# Side-chain preferences at a nanobody interface with a DUF4258 protein

The target, a DUF4258 domain-containing protein from Alphaproteobacteria, presents acidic side chains close beside exposed aromatic and aliphatic ones. A binder must cover the nonpolar surface without stripping water from charges it cannot compensate. All structures and binding effects described here are computational predictions, and none was measured.

Target sequence: MHLTRHAEHRSIKRNIPMHVMDAIYEFGSPHPSRGLLSLTLDRKAIDLAAEDKVRRRHELCRYSGTYLIVDNEEQIVTVARRTRRFRH

Starting nanobody: QVKLEESGGGSVQAGGSLRLSCAASGHTDNIRIMGWFRQVPGKEREGVARILVKSGAAWYADSVRDRFTISQDNAKNTVYLQMNSLKLEDTAIYYCTLVYLKGGNPLRIQNVWGQGTQVTVSS

Predicted starting complex, target first:
Amino acid sequence: MHLTRHAEHRSIKRNIPMHVMDAIYEFGSPHPSRGLLSLTLDRKAIDLAAEDKVRRRHELCRYSGTYLIVDNEEQIVTVARRTRRFRH
Amino acid sequence: QVKLEESGGGSVQAGGSLRLSCAASGHTDNIRIMGWFRQVPGKEREGVARILVKSGAAWYADSVRDRFTISQDNAKNTVYLQMNSLKLEDTAIYYCTLVYLKGGNPLRIQNVWGQGTQVTVSS
Repeated sequence: MHLTRHAEHRSIKRNIPMHVMDAIYEFGSPHPSRGLLSLTLDRKAIDLAAEDKVRRRHELCRYSGTYLIVDNEEQIVTVARRTRRFRH
Repeated sequence: QVKLEESGGGSVQAGGSLRLSCAASGHTDNIRIMGWFRQVPGKEREGVARILVKSGAAWYADSVRDRFTISQDNAKNTVYLQMNSLKLEDTAIYYCTLVYLKGGNPLRIQNVWGQGTQVTVSS
């Protein structure tokens, strides 16, 4: 099965807990996204945010790959998750 | 109620260095991101360097990587952009920017932009 790239990316703003969003703002891995700033809850970000707390690491890992798109001009935050590719 | 105070712009010969400073004042507890954009007249603004103030994680545009360094002094709510090995194409108006969370709410951000400072690199 093939999913289009657009179908793999969705803004799910209301489904991401606020403490996860705050962790992304504090520790997310930054990179550009079409002239905007993307902050990703990747492995490095989770390691930093968890601070050796196993329970916090487990909680954050549930949201691995979540990213925020921050638009400096529009004051809008887009929240999305990247999903794994599907096969067959 | 967050204000930015920029300094450090000016003119320099190619190969030279400048250091930009940007100090935030007011209700600074909810600041998350600080950094610089630049704009050459007639072109779109482009991001130069951004730093997450809590972690120190930084991002650089490819055109400035290895020449520019963003750093912070958390005690003064200040970020610095050290610009080394300056090139003619670095000539632009540099704007300090920050992003903060209104009331600490991750769903409510506000962006603040400085007045801009001219950086001119000559041969």

Residues are numbered sequentially along each chain, not by an antibody scheme. Each trial alters the parent, the best nanobody so far, and substituted residues always belong to the binder.

## CDR3 and the surface around target Tyr25

Trial 1 changes Gln110, which only grazes target Gln75, to Glu. With this substitution, the binder's predicted hold on the target tightens, and the variant becomes the parent. Glu110 lies just as lightly against Gln75, so contacts do not explain the gain.

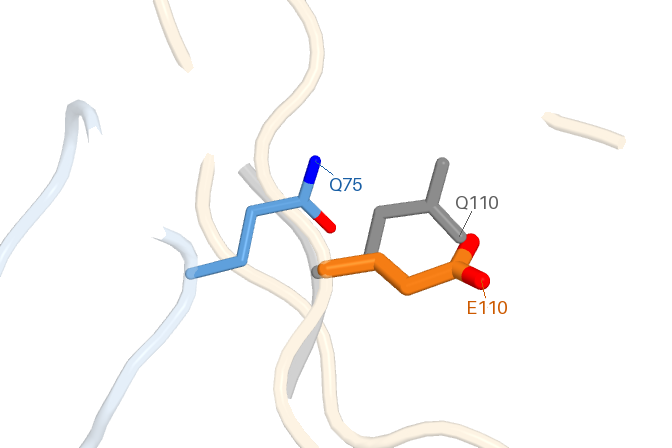
Gln110 to Glu beside target Gln75, with the old side chain gray, the new one orange and the target's residues blue. Dashes in these pictures mark polar contacts in a single prediction; the text follows the consensus of the predictions, so the two can differ.

Trial 2 combines Ile33 to Val with Lys54 to Arg. Ile33 rests on target Leu37 and Val70, and Lys54 on Glu26. Where these changes are made, computed affinity falls sharply, and the parent stays. No reliable pose emerges, leaving the effect of such conservative changes unexplained.

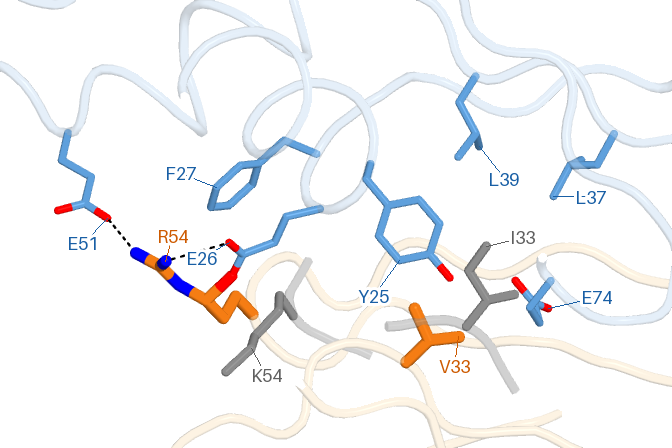
Ile33 to Val and Lys54 to Arg, with target Glu26, Phe27 and Leu37.

Trial 3 makes Arg32 to Lys, Leu101 to Arg and Leu107 to Val. The first two positions lie against target Tyr25, the third against Met18 and Met21. The variant's predicted affinity is far lower than the parent's, and it is discarded. Its placement is uncertain; charge beside Tyr25 or reduced cover of the methionines could contribute.

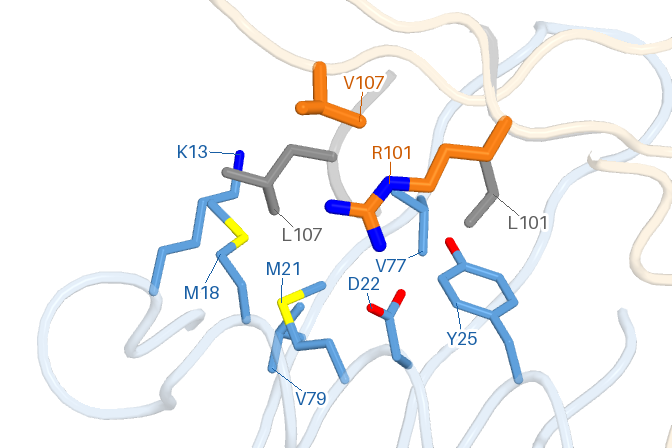
Leu107 to Val and Leu101 to Arg on the parent's pose, with target Met18, Met21 and Tyr25.

Trial 4 pairs Ser55 to Ala with Leu107 to Phe. Ser55 hydrogen-bonds to the backbone of target Glu26 and touches Phe27, while Leu107 meets Met18 and Met21. The modelled hold loosens, so neither is kept. Ala55 touches Glu26 and Phe27 without hydrogen bonds, and Phe107 meets Met21 and Val79. The lost bonds may matter in this pose, but the effects are not separated.

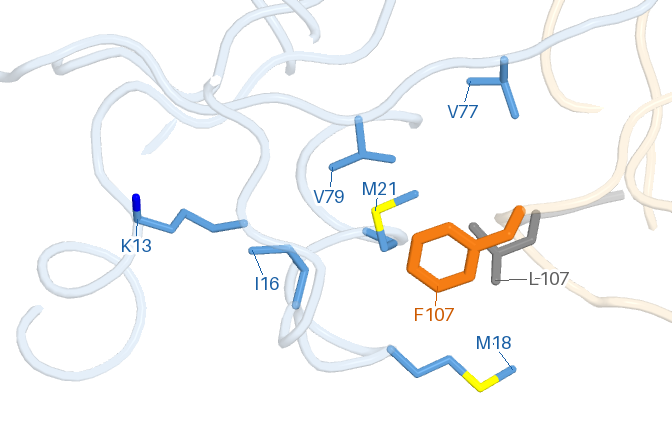
Leu107 to Phe, with target Met18, Met21 and Val79.

## CDR2 and the target's strands

Trial 5 changes Arg50, which touches target Leu37 and hydrogen-bonds to Asn72, to Pro. Predicted affinity slips, and Arg50 stays. Pro50 lies against target Pro32 and Leu37, and binder Ile33 and Phe37 gain contacts. However, the bond to Asn72 disappears, as do binder Ser55's backbone bond and Ala57's contact with target Pro30. Proline cannot donate hydrogen bonds and may also distort CDR2.

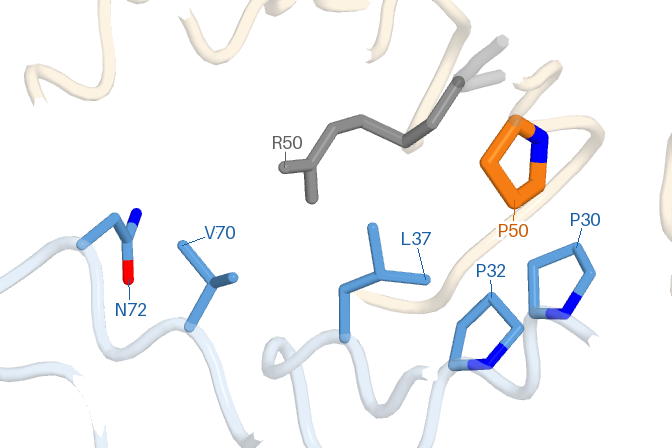
Arg50 to Pro, with target Pro32, Leu37 and Asn72.

Trial 6 makes Ile33 to Gly, Arg50 to Ala and Trp59 to His. Ile33 and Arg50 share target Leu37, and Trp59 covers Pro30, His31 and Pro32. Computed affinity is far lower, and the parent stands. No convincing complex forms, plausibly because all three side chains shrink over a largely nonpolar surface.

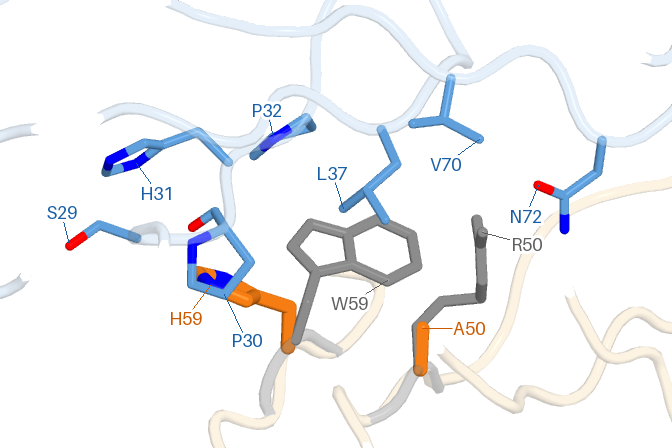
Trp59 to His and Arg50 to Ala on the parent's pose, with target Pro30, Pro32 and Leu37.

Trial 7 combines Leu52 to Arg with Leu107 to Phe. Leu52 lies on target Phe27, Gly28 and Leu39, and Leu107 on Met18 and Met21. The predicted hold tightens, and both are carried forward.

The pose shifts. Arg52 still touches target Leu39, but adds a salt bridge to Glu74 and a hydrogen bond to the backbone of Tyr25. Phe107 settles among target Thr4, Ala7, Glu8, Ser11, Met21, Ile76 and Val79. Binder Arg50 and Ile33 leave Leu37, the former to pair with Glu74 and the latter to touch Tyr25 and Glu74, while binder Phe37 releases Asn72. Charge pairing and aromatic burial probably cooperate, since Phe107 made no such fit in trial 4.

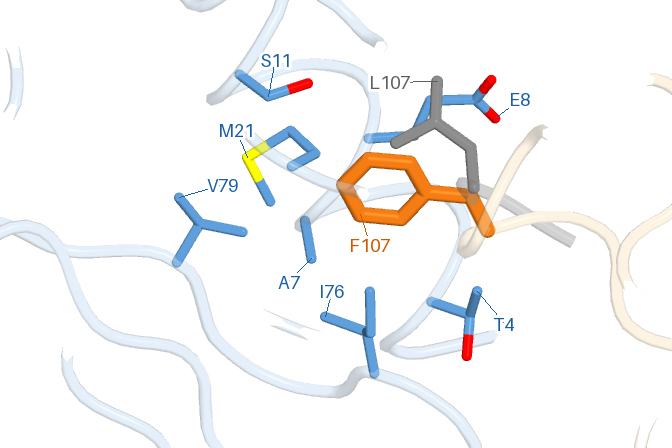
Leu107 to Phe, with target Ala7, Glu8, Met21, Ile76 and Val79.

Trial 8 changes Ala57, now without a steady target contact, to Ser. Modelled affinity drops steeply, and Ala57 is retained. The variant has no dependable pose, and the contacts offer no explanation.

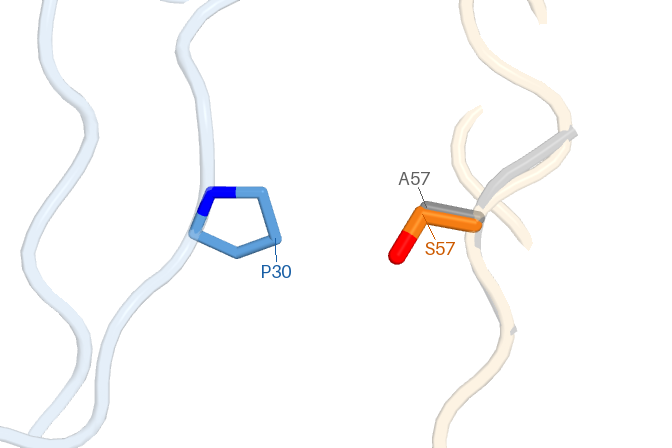
Ala57 to Ser on the parent's pose, with target Pro30.

## CDR3 and the target's helices

Trial 9 changes Gly104, which brushes target Met18 and Asp22, to Arg. Predicted affinity is far below the parent's, so glycine stays. The complex cannot be placed with confidence. The loop may need glycine's backbone freedom, even with an acid nearby.

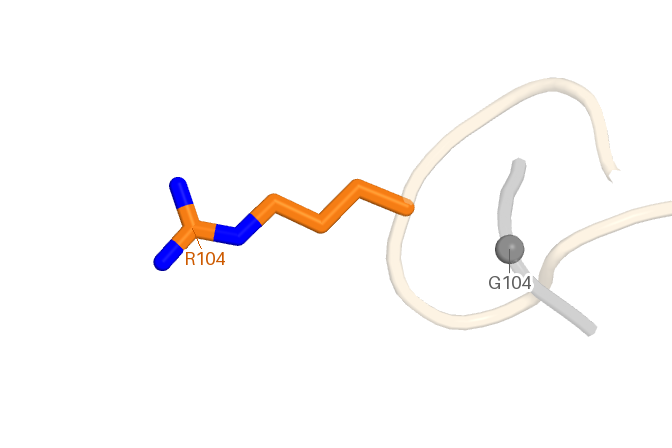
Gly104 to Arg on the parent's pose, with no target residue close enough to draw.

Trial 10 makes Val99 to Ile, Leu101 to Val and Ile109 to Val. These touch, respectively, target Glu74, Tyr25, and Glu74 with Gln75. The computed hold loosens greatly, and the set is dropped. No trustworthy pose remains. As all three stay aliphatic, shape may matter here, though no single change can be blamed.

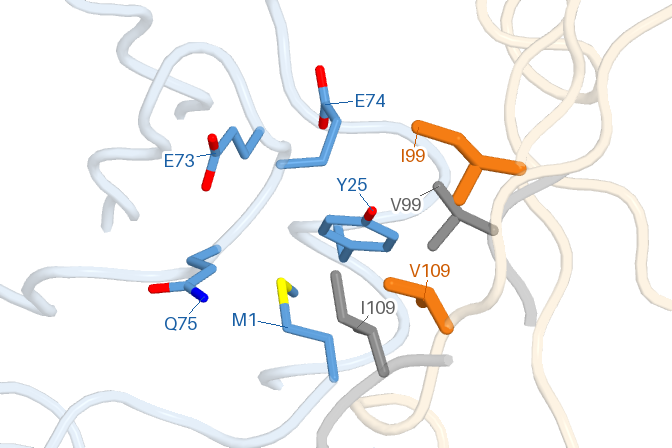
Ile109 to Val and Val99 to Ile, with target Tyr25, Glu74 and Gln75.

Trial 11 makes Arg52 to Thr, Pro106 to Ala and Phe107 to Leu. Arg52 pairs with target Glu74, Pro106 rests on Met21, Asp22, Tyr25 and Ile76, and Phe107 fills the neighbouring pocket. Predicted affinity plunges, and the parent remains. The binding mode is unresolved, perhaps because a charge pair, a loop constraint and a ring vanish together.

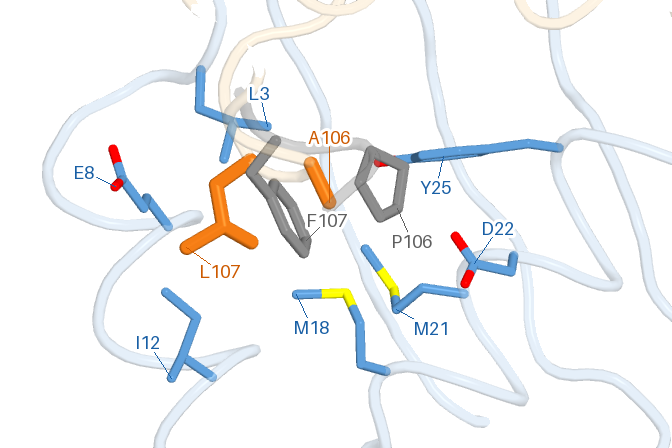
Phe107 to Leu and Pro106 to Ala, with target Met18, Met21 and Tyr25.

Trial 12 changes Phe107, seated between target Glu8, Met21 and Ile76, to Asp. Modelled affinity is far lower, and Phe107 stays. No credible pose is found. A carboxylate would probably be costly to bury here, and repelled by Glu8.

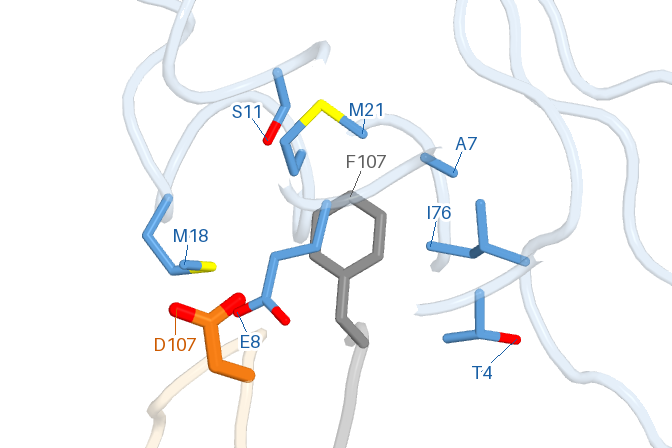
Phe107 to Asp on the parent's pose, with target Glu8, Met21 and Ile76.

Trial 13 pairs Phe107 to Leu, in that same pocket, with Arg108 to His. Arg108 forms a salt bridge to target Glu8. The predicted hold loosens markedly, and neither is adopted. The docking is indeterminate. Histidine, shorter and mostly neutral, probably cannot sustain the bridge, while leucine offers less surface.

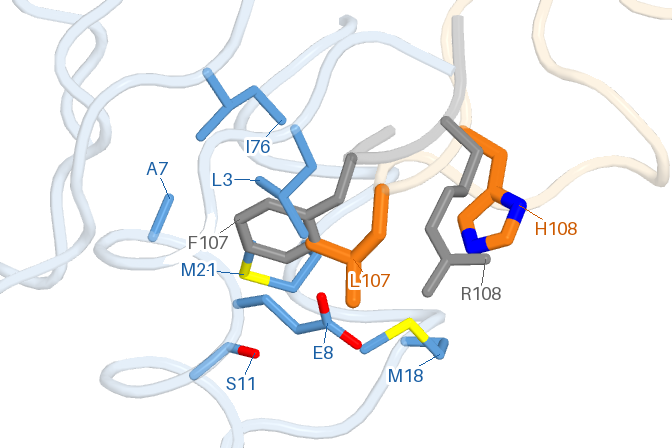
Phe107 to Leu and Arg108 to His, with target Glu8, Met18 and Met21.

## The acidic rim and adjoining nonpolar surface

Trial 14 makes Ile33 to Val, Lys54 to Arg and Ser55 to Ala. Ile33 touches target Tyr25 and Glu74, and Lys54 lies on Glu26 and Phe27, which Ser55 only skims. Computed affinity climbs, and this variant becomes the parent.

Arg54 adds salt bridges to target Glu26 and Glu51, Ala55 rests on Phe27, and Val33 keeps only Glu74. Elsewhere, binder Ala57 meets target Pro30, Phe107 reaches Met18 and Asn111 bonds to the backbone of Glu73, while Asn105 loses its bond to Glu8. The bridges are a plausible cause, but are not isolated. All three substitutions appeared in poorer variants in trials 2 and 4, so their value seems to depend on the shifted pose or on their combination.

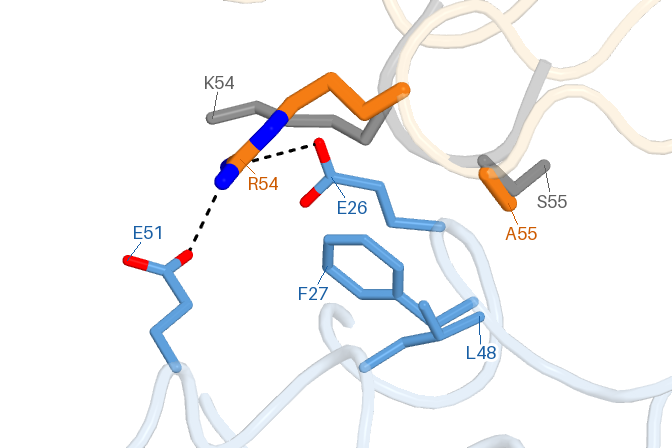
Lys54 to Arg and Ser55 to Ala, with target Glu26, Phe27 and Glu51.

Trial 15 combines Arg52 to Glu with Val99 to Gly. Arg52 engages target Tyr25, Leu39 and Glu74, and Val99 touches Tyr25 and Glu74. Predicted affinity is far lower, and the parent is kept. No pose is well supported. Glu52 would likely repel Glu74, and Gly99 could leave a cavity.

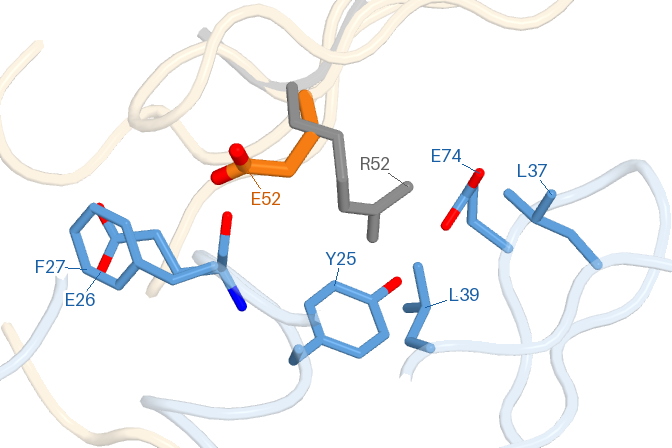
Arg52 to Glu on the parent's pose, with target Tyr25, Leu39 and Glu74.

Trial 16 changes only Phe107, whose contacts run from target Thr4 and Glu8 to the methionines, Ile76 and Val79, to Leu. The modelled hold loosens, so Phe107 remains. Leu107 reaches just Met18 and Met21, although binder Arg50 gains a contact with Asn72. This single substitution suggests that the larger ring itself contributes, by filling the pocket.

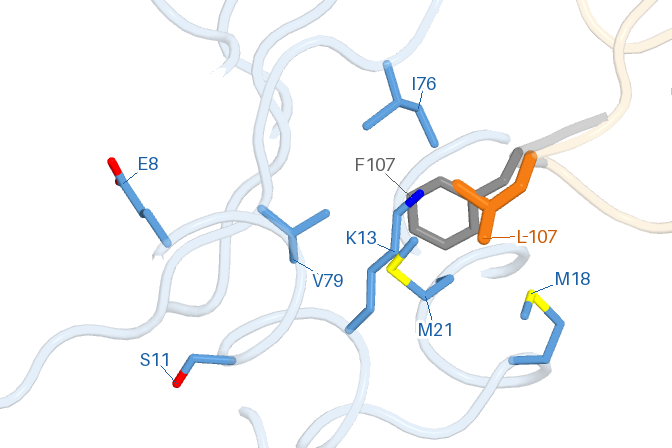
Phe107 to Leu, with target Glu8, Met18, Met21 and Ile76.

## The interface as a whole

The best design is the variant from trial 14, carrying Ile33 to Val, Leu52 to Arg, Lys54 to Arg, Ser55 to Ala, Leu107 to Phe and Gln110 to Glu. Its interface is modelled with confidence, and it is predicted to bind far better than the starting nanobody.

Final sequence: QVKLEESGGGSVQAGGSLRLSCAASGHTDNIRVMGWFRQVPGKEREGVARIRVRAGAAWYADSVRDRFTISQDNAKNTVYLQMNSLKLEDTAIYYCTLVYLKGGNPFRIENVWGQGTQVTVSS

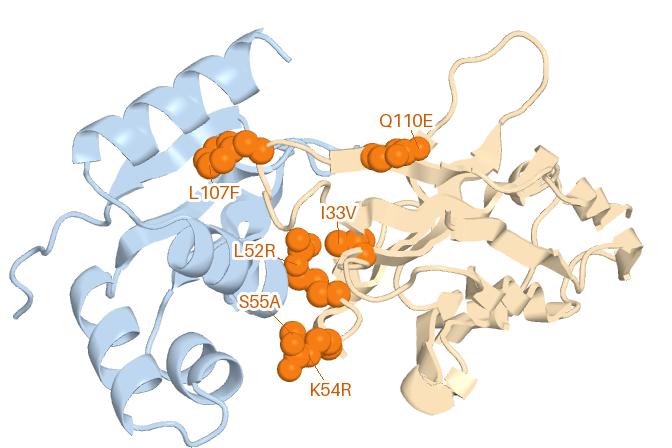
The final complex, with the target pale blue, the binder pale orange and side chains that differ from the start as orange spheres.

The predictions favor an aromatic anchor accompanied by positive charge. Binder position 107 prefers Phe for the pocket lined by target Ala7, Met18, Met21, Ile76 and Val79. Arginines meet the target's acids: Arg32 pairs with Asp22 and Glu26, Arg50 and Arg52 with Glu74, Arg54 with Glu26 and Glu51, and Arg108 with Glu8. Binder Val99, Leu101 and Pro106 cover target Tyr25, and Ile109 lies along Glu74 and Gln75, although these were tested only in combinations. Binder Ala57, Gly104 and Glu110 are each preferred to the one alternative compared, for reasons the contacts leave open.

The predictions disfavor a smaller or acidic residue at 107, proline at 50 in the original pose, and combinations that remove the charge at 52 or 108 or reshape CDR3's aliphatic contacts. These preferences depend on context, since substitutions disfavored in one pose can be part of a better design in another.